Minibinder variants against a Gonium pectorale esterase domain protein

The target was the SGNH hydrolase-type esterase domain-containing protein from Gonium pectorale.

Target sequence: MDKRLPELLKVAESKDVRFNWVLLMGGVNDLRRGDGNATRLFEGLQSLYAACHAHGARVLAMTVLQSGWTPRALPAEREPARQRLNELIRGAAKQHSDYITLLDTDKLLPLPANPAADPAAALLWDDGLHLSPAGYNRLGELVFTALRDKLPQAKAKTKTQGKTQAKPKAR

Starting binder sequence: MFERVEGAVLRLRSDDEFYEISFRLRGEERSFRIPLSRDGERFLIKVDDVYVVIERDGDRYRAYILRPKR

Co-folded model of the target and the binder:
């Protein structure tokens, strides 16, 4: 697992730069490489969550997507580790709901086992390892939905404010 | 330690509800949608070993890729 995130956050702090949100995506390659141990990978994720929290950032934690249809997919013997890692991620988001928000991409973007039997779902996947352009567009919609209620309202057009007094210069 | 890399494109959708962030990773186009925020929120997106920053620049947003040096 790439563990340079804490270093990046420290460098940002040294430049008086703060991230409000860290979106954590990926993990199928980490499960495929190395020993594929879900507990060890999750310990790595916990250190990333802790670093984000110490930095003052909120976290969007995403579960690890399936893969298939290609020789580069996650081997079948590693699927239990993917399921276990996703359970641990879900548990972490529940335990630390004060700063971790879950986006359960594993459930929301399923890989169809038979693409011919579910062509709508199959359109979201390129080769069964990567999302297609349509799949990334759908992921983008899911990220939007997950975050929209966690941010200050910026869209004033549909709720017409009438005046511009919504721009206070805090001291 | 990290270097800024070209390749991220920030696009505001026509209905002004979100920024669409597009970038190419290993030859593949990827995109995300980030809700608009009035407080100038700064986002870091980590996709494995790739980092994308989205931040306020004046009255607009910008996006760029950070890549570890070496």
């Amino acid at each position: 697992m790439d563990k340079r995130l804490p270093e990046l956050l420290k460098v940002a702090e040294s430049k008086d730069v703060r991230f409000n949100w860290v979106l954590l995506m990926g993990g199928v390659n980490d499960l495929r490489r190395g020993d594929g141990n879900a507990t060890r990978l999750f310990e790595g994720l916990q250190s990333l969550y802790a670093a984000c929290h110490a930095h003052g950032a909120r976290v969007l934690a995403m579960t690890v997507l399936q893969s298939g249809w290609t020789p580069r997919a996650l081997p079948a013997e590693r699927e239990p580790a993917r399921q276990r890692l996703n359970e641990l991620i879900r548990g972490a988001a529940k335990q630390h709901s004060d700063y971790i928000t879950l986006l359960d991409t594993d459930k929301l973007l399923p890989l169809p086992a038979n693409p011919a039997a579910d062509p709508a779902a199959a359109l979201l996947w390129d080769d069964g390892l990567h999302l297609s352009p349509a799949g990334y567009n759908r992921l983008g919609e899911l990220v939007f939905t997950a975050l929209r209620d966690k941010l200050p309202q910026a869209k004033a057009k549909t709720k017409t404010q009438g005046k511009t007094q919504a721009k206070p210069k805090a001291r | 330690m990290f270097e800024r890399v070209e390749g991220a494109v920030l696009r505001l959708r026509s209905d002004d509800e979100f920024y669409e962030i597009s970038f190419r990773l290993r030859g593949e186009e990827r995109s995300f949608r980030i809700p608009l925020s009035r407080d100038g929120e700064r986002f870091l997106i980590k996709v494995d070993d790739v980092y994308v920053v989205i931040e306020r620049d004046g009255d607009r947003y910008r996006a760029y890729i950070l890549r570890p040096k070496r």

All structures and changes in binding described here were predicted by computation, not measured.

The first step applied S37->G and D49->K to the starting binder, the initial template. S37 had grazed the target's L151, P152 and A154, and D49 had rested against its D2. Predicted binding stayed about level, and neither mutation was kept. G37 still brushed target L151, while K49 lay near the like charge of target R33. Neither original loop side chain seemed essential.

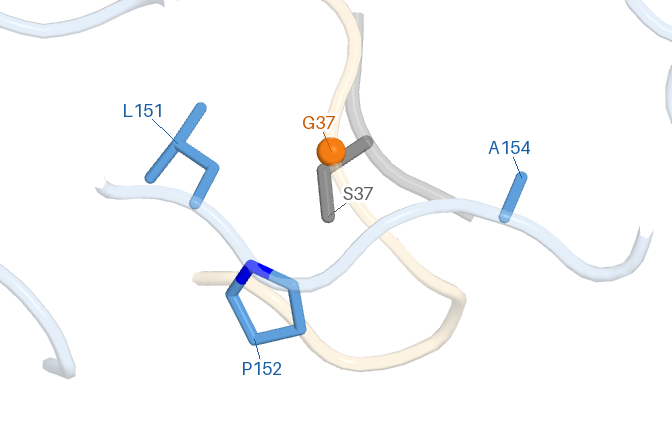
S37->G near target L151, P152 and A154, with the old residue in gray, the new in orange and the target's in blue. Dashes in these pictures mark polar contacts in a single prediction; some don't hold up in repeat predictions, and the text doesn't count them.

Next came F2->L and E29->Q. F2 had contacted target L8, and E29 had only skimmed target Y136. The modelled interaction hardly changed, so the template stood. The leucine met the target's R4 and L8, apparently an adequate hydrophobic substitute, and the glutamine remained peripheral.

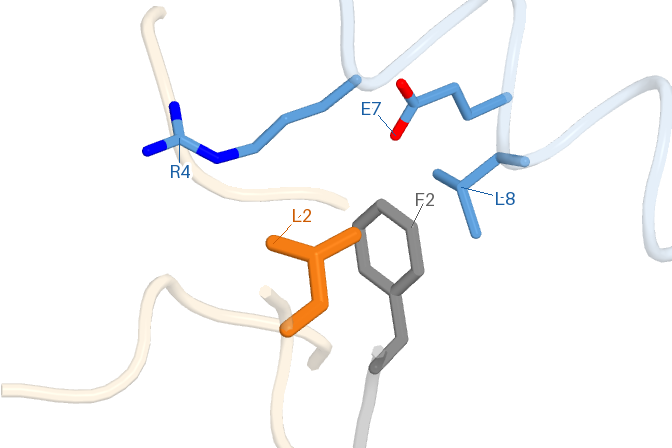
F2->L beside target R4, E7 and L8.

The third step paired E41->D with Y51->L. E41 had touched target N20 and L151. Y51 had hydrogen-bonded to the target's D2 and L5 backbone while lying against its L5 and L8. The variant was predicted to bind about equally well and was set aside. D41 made a backbone hydrogen bond to target N20, but L51 scarcely reached target L8, and binder K46 lost its salt bridge to target D2. This polar network may have contributed little overall.

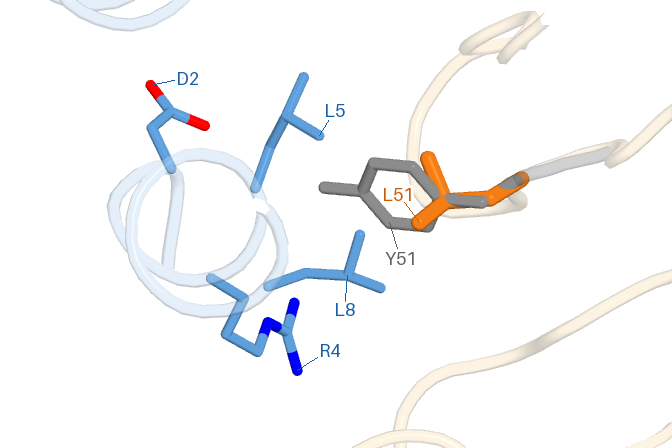
Y51->L with target D2, R4, L5 and L8.

M1->S and R30->Y followed. M1 had contacted target E7 and V11, and R30 had leaned on target Y136 and hydrogen-bonded to it. The modelled interaction got stronger, and this variant became the template. S1 formed a backbone hydrogen bond with target E7, Y30 spanned target M25 and Y136, and binder S31 gained a backbone bond to target G140. The ring plausibly covered this hydrophobic patch better than arginine, although neither mutation was tested alone.

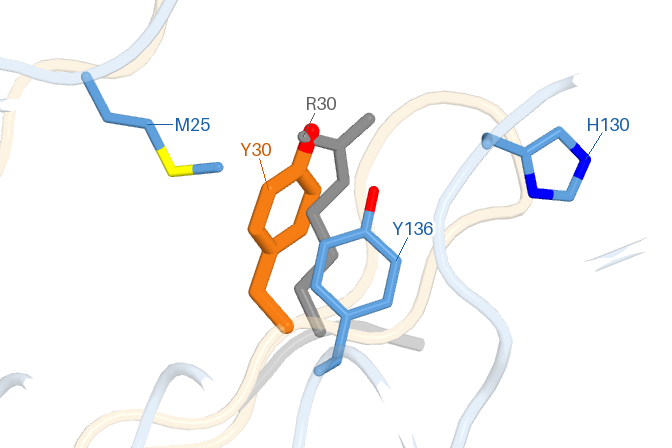
R30->Y among target M25, H130 and Y136.

Step five combined D15->E with P35->D. D15 had no lasting target contact, whereas P35 had nestled among target F144, L147, R148 and L151. Predicted binding was far worse, and the pair was dropped. E15 stayed off the interface, and D35 retained only target F144. The likely cost was placing a charge in a largely hydrophobic pocket.

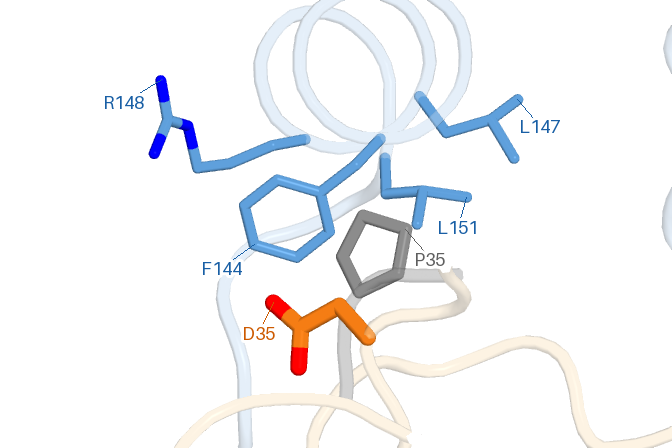
P35->D with target F144, L147, R148 and L151.

The next mutations were F2->I and R38->M. In this template, F2 had touched target R4, E7 and L8, and R38 had touched target P152. The modelled interaction weakened, leaving the template unchanged. I2 kept only target R4, M38 met target L151, and binder S1 lost its bond to target E7. Since leucine had been tolerated at position 2, isoleucine's branching near the backbone may have fitted poorly, though M38 could also have been responsible.

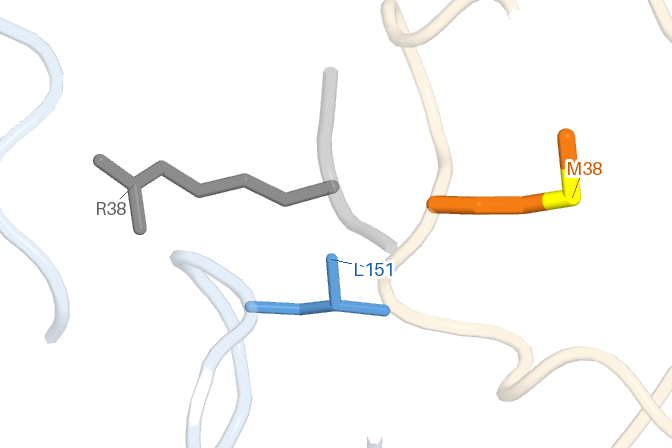
R38->M near target L151, with the old binder overlaid on the new pose.

Step seven introduced Y30->Q and E41->G, where Y30 had covered target M25 and Y136 and E41 had met target N20. This variant was predicted to bind worse and was discarded. Q30 held target Y136 but not M25, and G41 hardly reached target N20. Lost hydrophobic cover or a looser loop could have explained it.

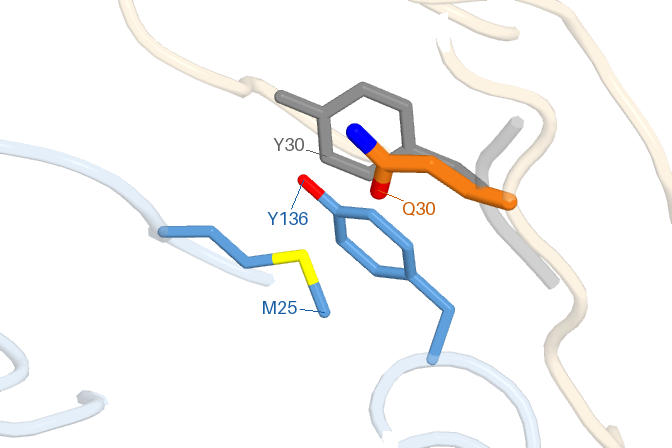
Y30->Q beside target M25 and Y136.

P35->T was then tried with F43->H. P35 had occupied the pocket around target L147, and F43 had lain against target W21 and L151. The modelled interaction became much weaker, so both were rejected. T35 kept target F144 and L151, H43 kept only target W21, and the binder shifted, separating its Y30 from target M25. Both replacements added polarity to a greasy surface, which probably disfavored them.

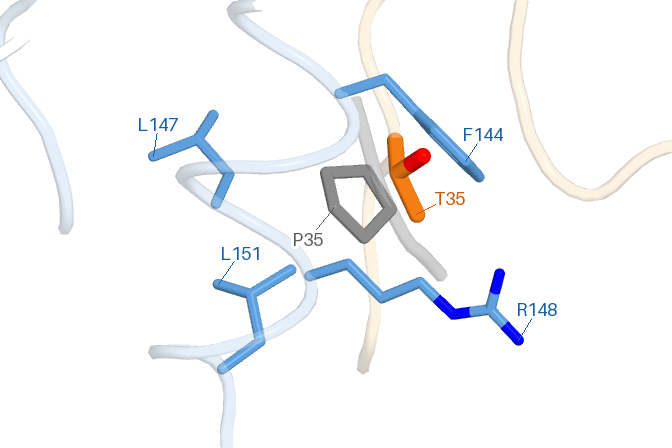
P35->T with target F144, L147, R148 and L151.

The ninth step made E29->G and L44->I. E29 had skimmed target Y136, while L44 had sat among target L8, F19 and V22, its backbone paired with target W21 and L23. Predicted binding was essentially unchanged, as was the template. G29 stayed marginal, and I44 preserved the leucine's contacts while adding target L5. Either aliphatic side chain appeared to suit this site.

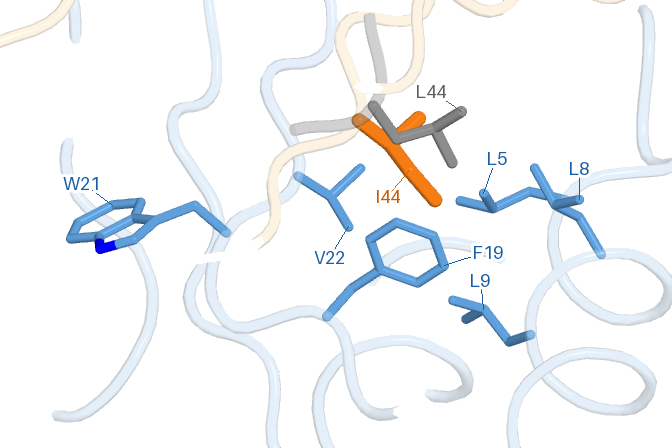
L44->I among target L5, L8, F19, W21 and V22.

F32->L and L44->K came next. F32 had contacted target M25, L139 and V143, and L44 had filled the site at target L8, F19 and V22. The variant was predicted to bind far worse and was not retained. It could not be placed reliably on the target, so its contacts were unknown. Burying a lysine was a plausible cause, but losing the aromatic ring may also have mattered.

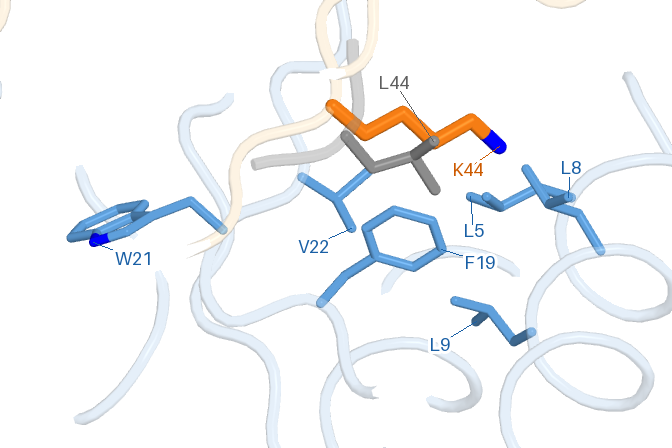
L44->K with target L5, L8, F19, W21 and V22.

Step eleven joined R42->T to L66->Y. R42 had stretched along target V17, R18 and F19, with backbone bonds to target N20 and W21, and L66 had grazed target L8. The modelled interaction held steady, and the template remained. T42 kept the backbone bonds and target F19, while Y66 found no stable contact. The backbone at position 42 seemed more important than its long side chain.

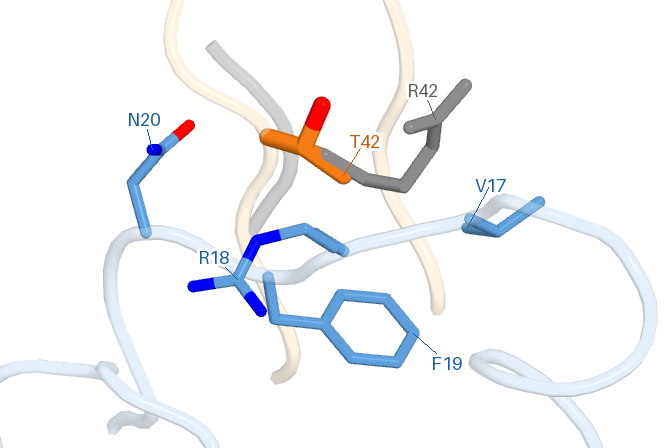
R42->T alongside target V17, R18, F19 and N20.

D15->E then returned with F43->W. D15 had been off the interface, and F43 had touched target W21 and L151. Binding was predicted to be much the same, and neither was adopted. E15 remained unengaged, while W43 additionally reached target L23 and L147. The site apparently had room for a larger ring without rewarding it.

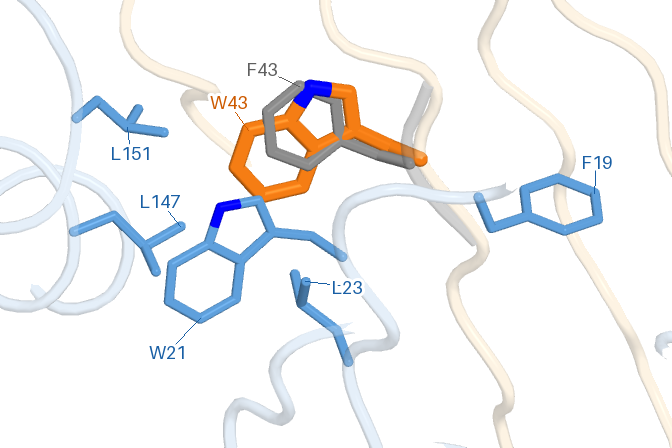
F43->W among target W21, L23, L147 and L151.

Step thirteen tested R33->G and L36->K. R33 had made a salt bridge to target E141, a hydrogen bond to its N137 and backbone bonds to its G140 and F144. L36 had brushed the target's P152 to A154 loop. Predicted binding worsened, and the template was retained. G33 kept only the bond to target G140, K36 grazed target L151, and the binder moved, breaking its D48 backbone bond to target M25. Glycine probably cost both charge pairing and strand rigidity, though its effect was not isolated.

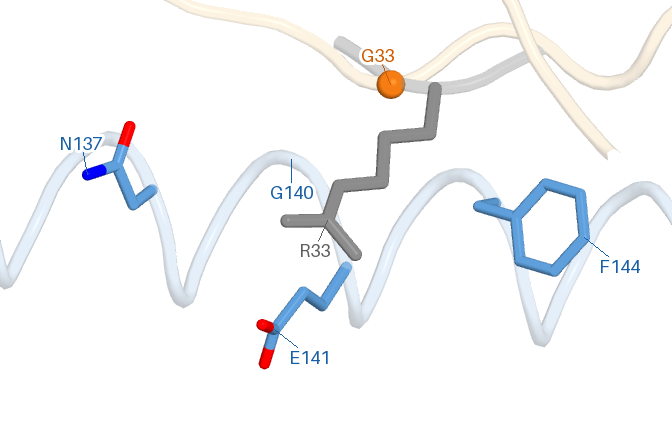
R33->G with target N137, G140, E141 and F144.

The following step made F32->N and R33->N. F32 had rested on target M25, L139 and V143, and R33 had engaged target N137, G140, E141 and F144. A far weaker modelled interaction ruled the pair out. In a shifted pose, N32 only skimmed target Y136 and G140, and N33 merely contacted target G140. Short polar side chains apparently replaced neither the hydrophobic anchor nor the salt bridge.

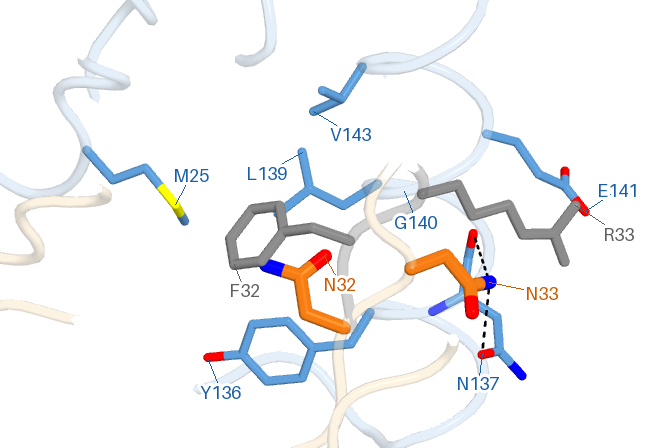
F32->N and R33->N with target M25, N137, L139, G140, E141 and V143.

E17->K and Y30->K made up step fifteen. E17 had lightly touched target F144, and Y30 had bridged target M25 and Y136. The variant was predicted to bind worse and was left behind. K17 remained peripheral, while K30 hydrogen-bonded to target Y136 but missed its M25, much like the original arginine. This again suggested that covering the methionine was useful.

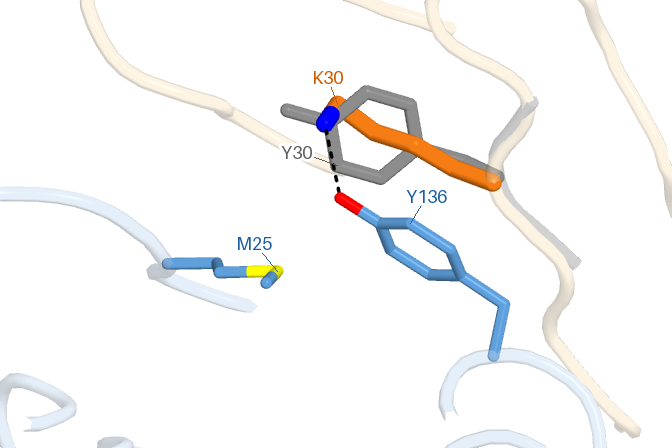
Y30->K beside target M25 and Y136.

Next, S37->V accompanied P68->D. S37 had grazed target P152 and A154, and P68 had rested against target R4. The modelled interaction weakened sharply, and neither was kept. V37 had no steady contact, and although D68 gained a salt bridge to target R4, the binder shifted and its S31 lost the bond to target G140. Proline's rigidity may have helped hold the pose, but the local contacts did not explain so large a loss.

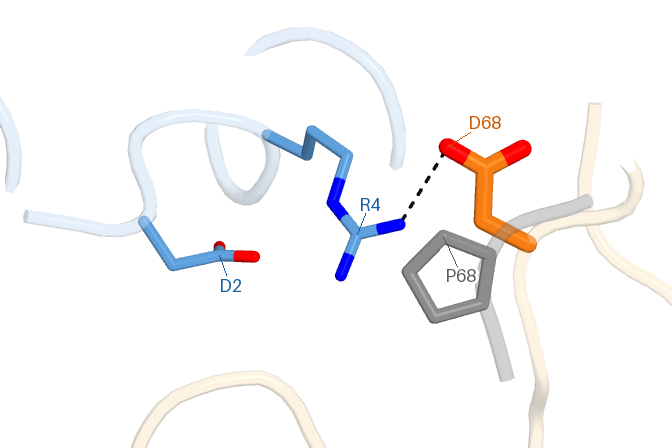
P68->D near target D2 and R4.

Step seventeen brought Y30->W and Y51->F. Y30 had covered target M25 and Y136, while Y51 had bonded to target D2 and L5 and touched its L8. Predicted binding declined, so the template stood. W30 added target L139, F51 kept its packing without the hydrogen bonds, and a shift in pose broke binder D48's backbone bond to target M25. Because leucine had been tolerated at position 51, tryptophan's bulk was a reasonable but unproven suspect.

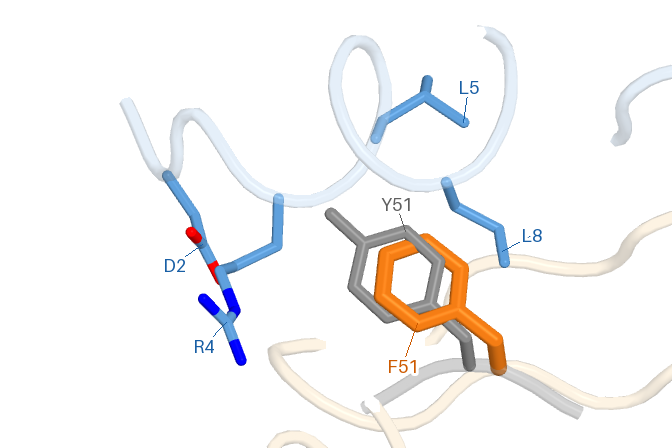
Y51->F with target D2, R4, L5 and L8.

S31->V and E41->Q were then applied. S31 had made a backbone bond to target G140, and E41 had contacted target N20. The variant was predicted to bind better and became the template. V31 kept that bond and added target Y136, and Q41 added target P152, although binder F32 lost touch with target M25 and L139. Valine's preference for strands and glutamine's extra loop contact could each have helped.

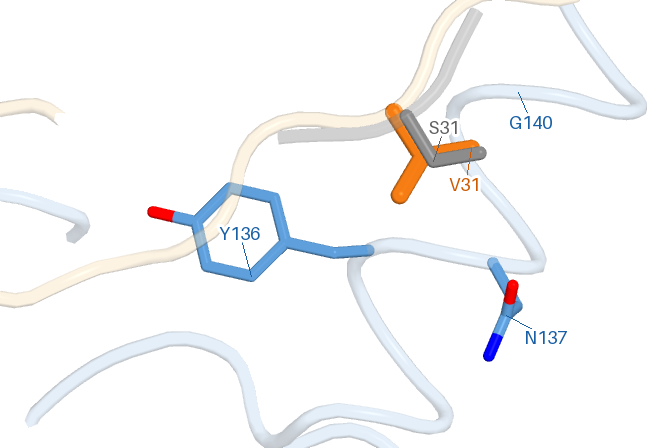
S31->V beside target Y136, N137 and G140.

The best design carried M1->S, R30->Y, S31->V and E41->Q. It was predicted to bind far better than the starting binder, with a confidently modelled interface.

Final sequence: SFERVEGAVLRLRSDDEFYEISFRLRGEEYVFRIPLSRDGQRFLIKVDDVYVVIERDGDRYRAYILRPKR

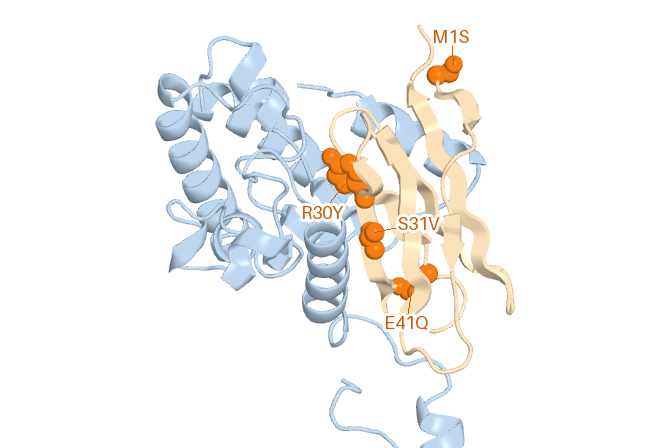
The final complex, with the target in pale blue, the binder in pale orange and side chains that differ from the start as orange spheres.

Overall, the predictions favored an interface carried by two binder strands, though paired mutations left individual contributions uncertain. Binder residues 42 to 48 paired their backbone with target N20 to M25. This stretch suited an aromatic residue at 43, facing target W21 and L151, and leucine or isoleucine at 44, facing target L8, F19 and V22. On the other strand, the predictions favored binder Y30 over target M25 and Y136, V31 together with Q41 in the loop, F32 against target V143, R33 paired with target E141, and P35 in the pocket around target L147. At the edges, they supported phenylalanine or leucine at binder position 2 and proline at 68. They argued against polar or charged side chains at 32, 35, 43 and 44, loss of arginine at 33, and flexible polar residues or tryptophan at 30. Added contacts brought no predicted benefit when the binder also shifted and lost backbone hydrogen bonds.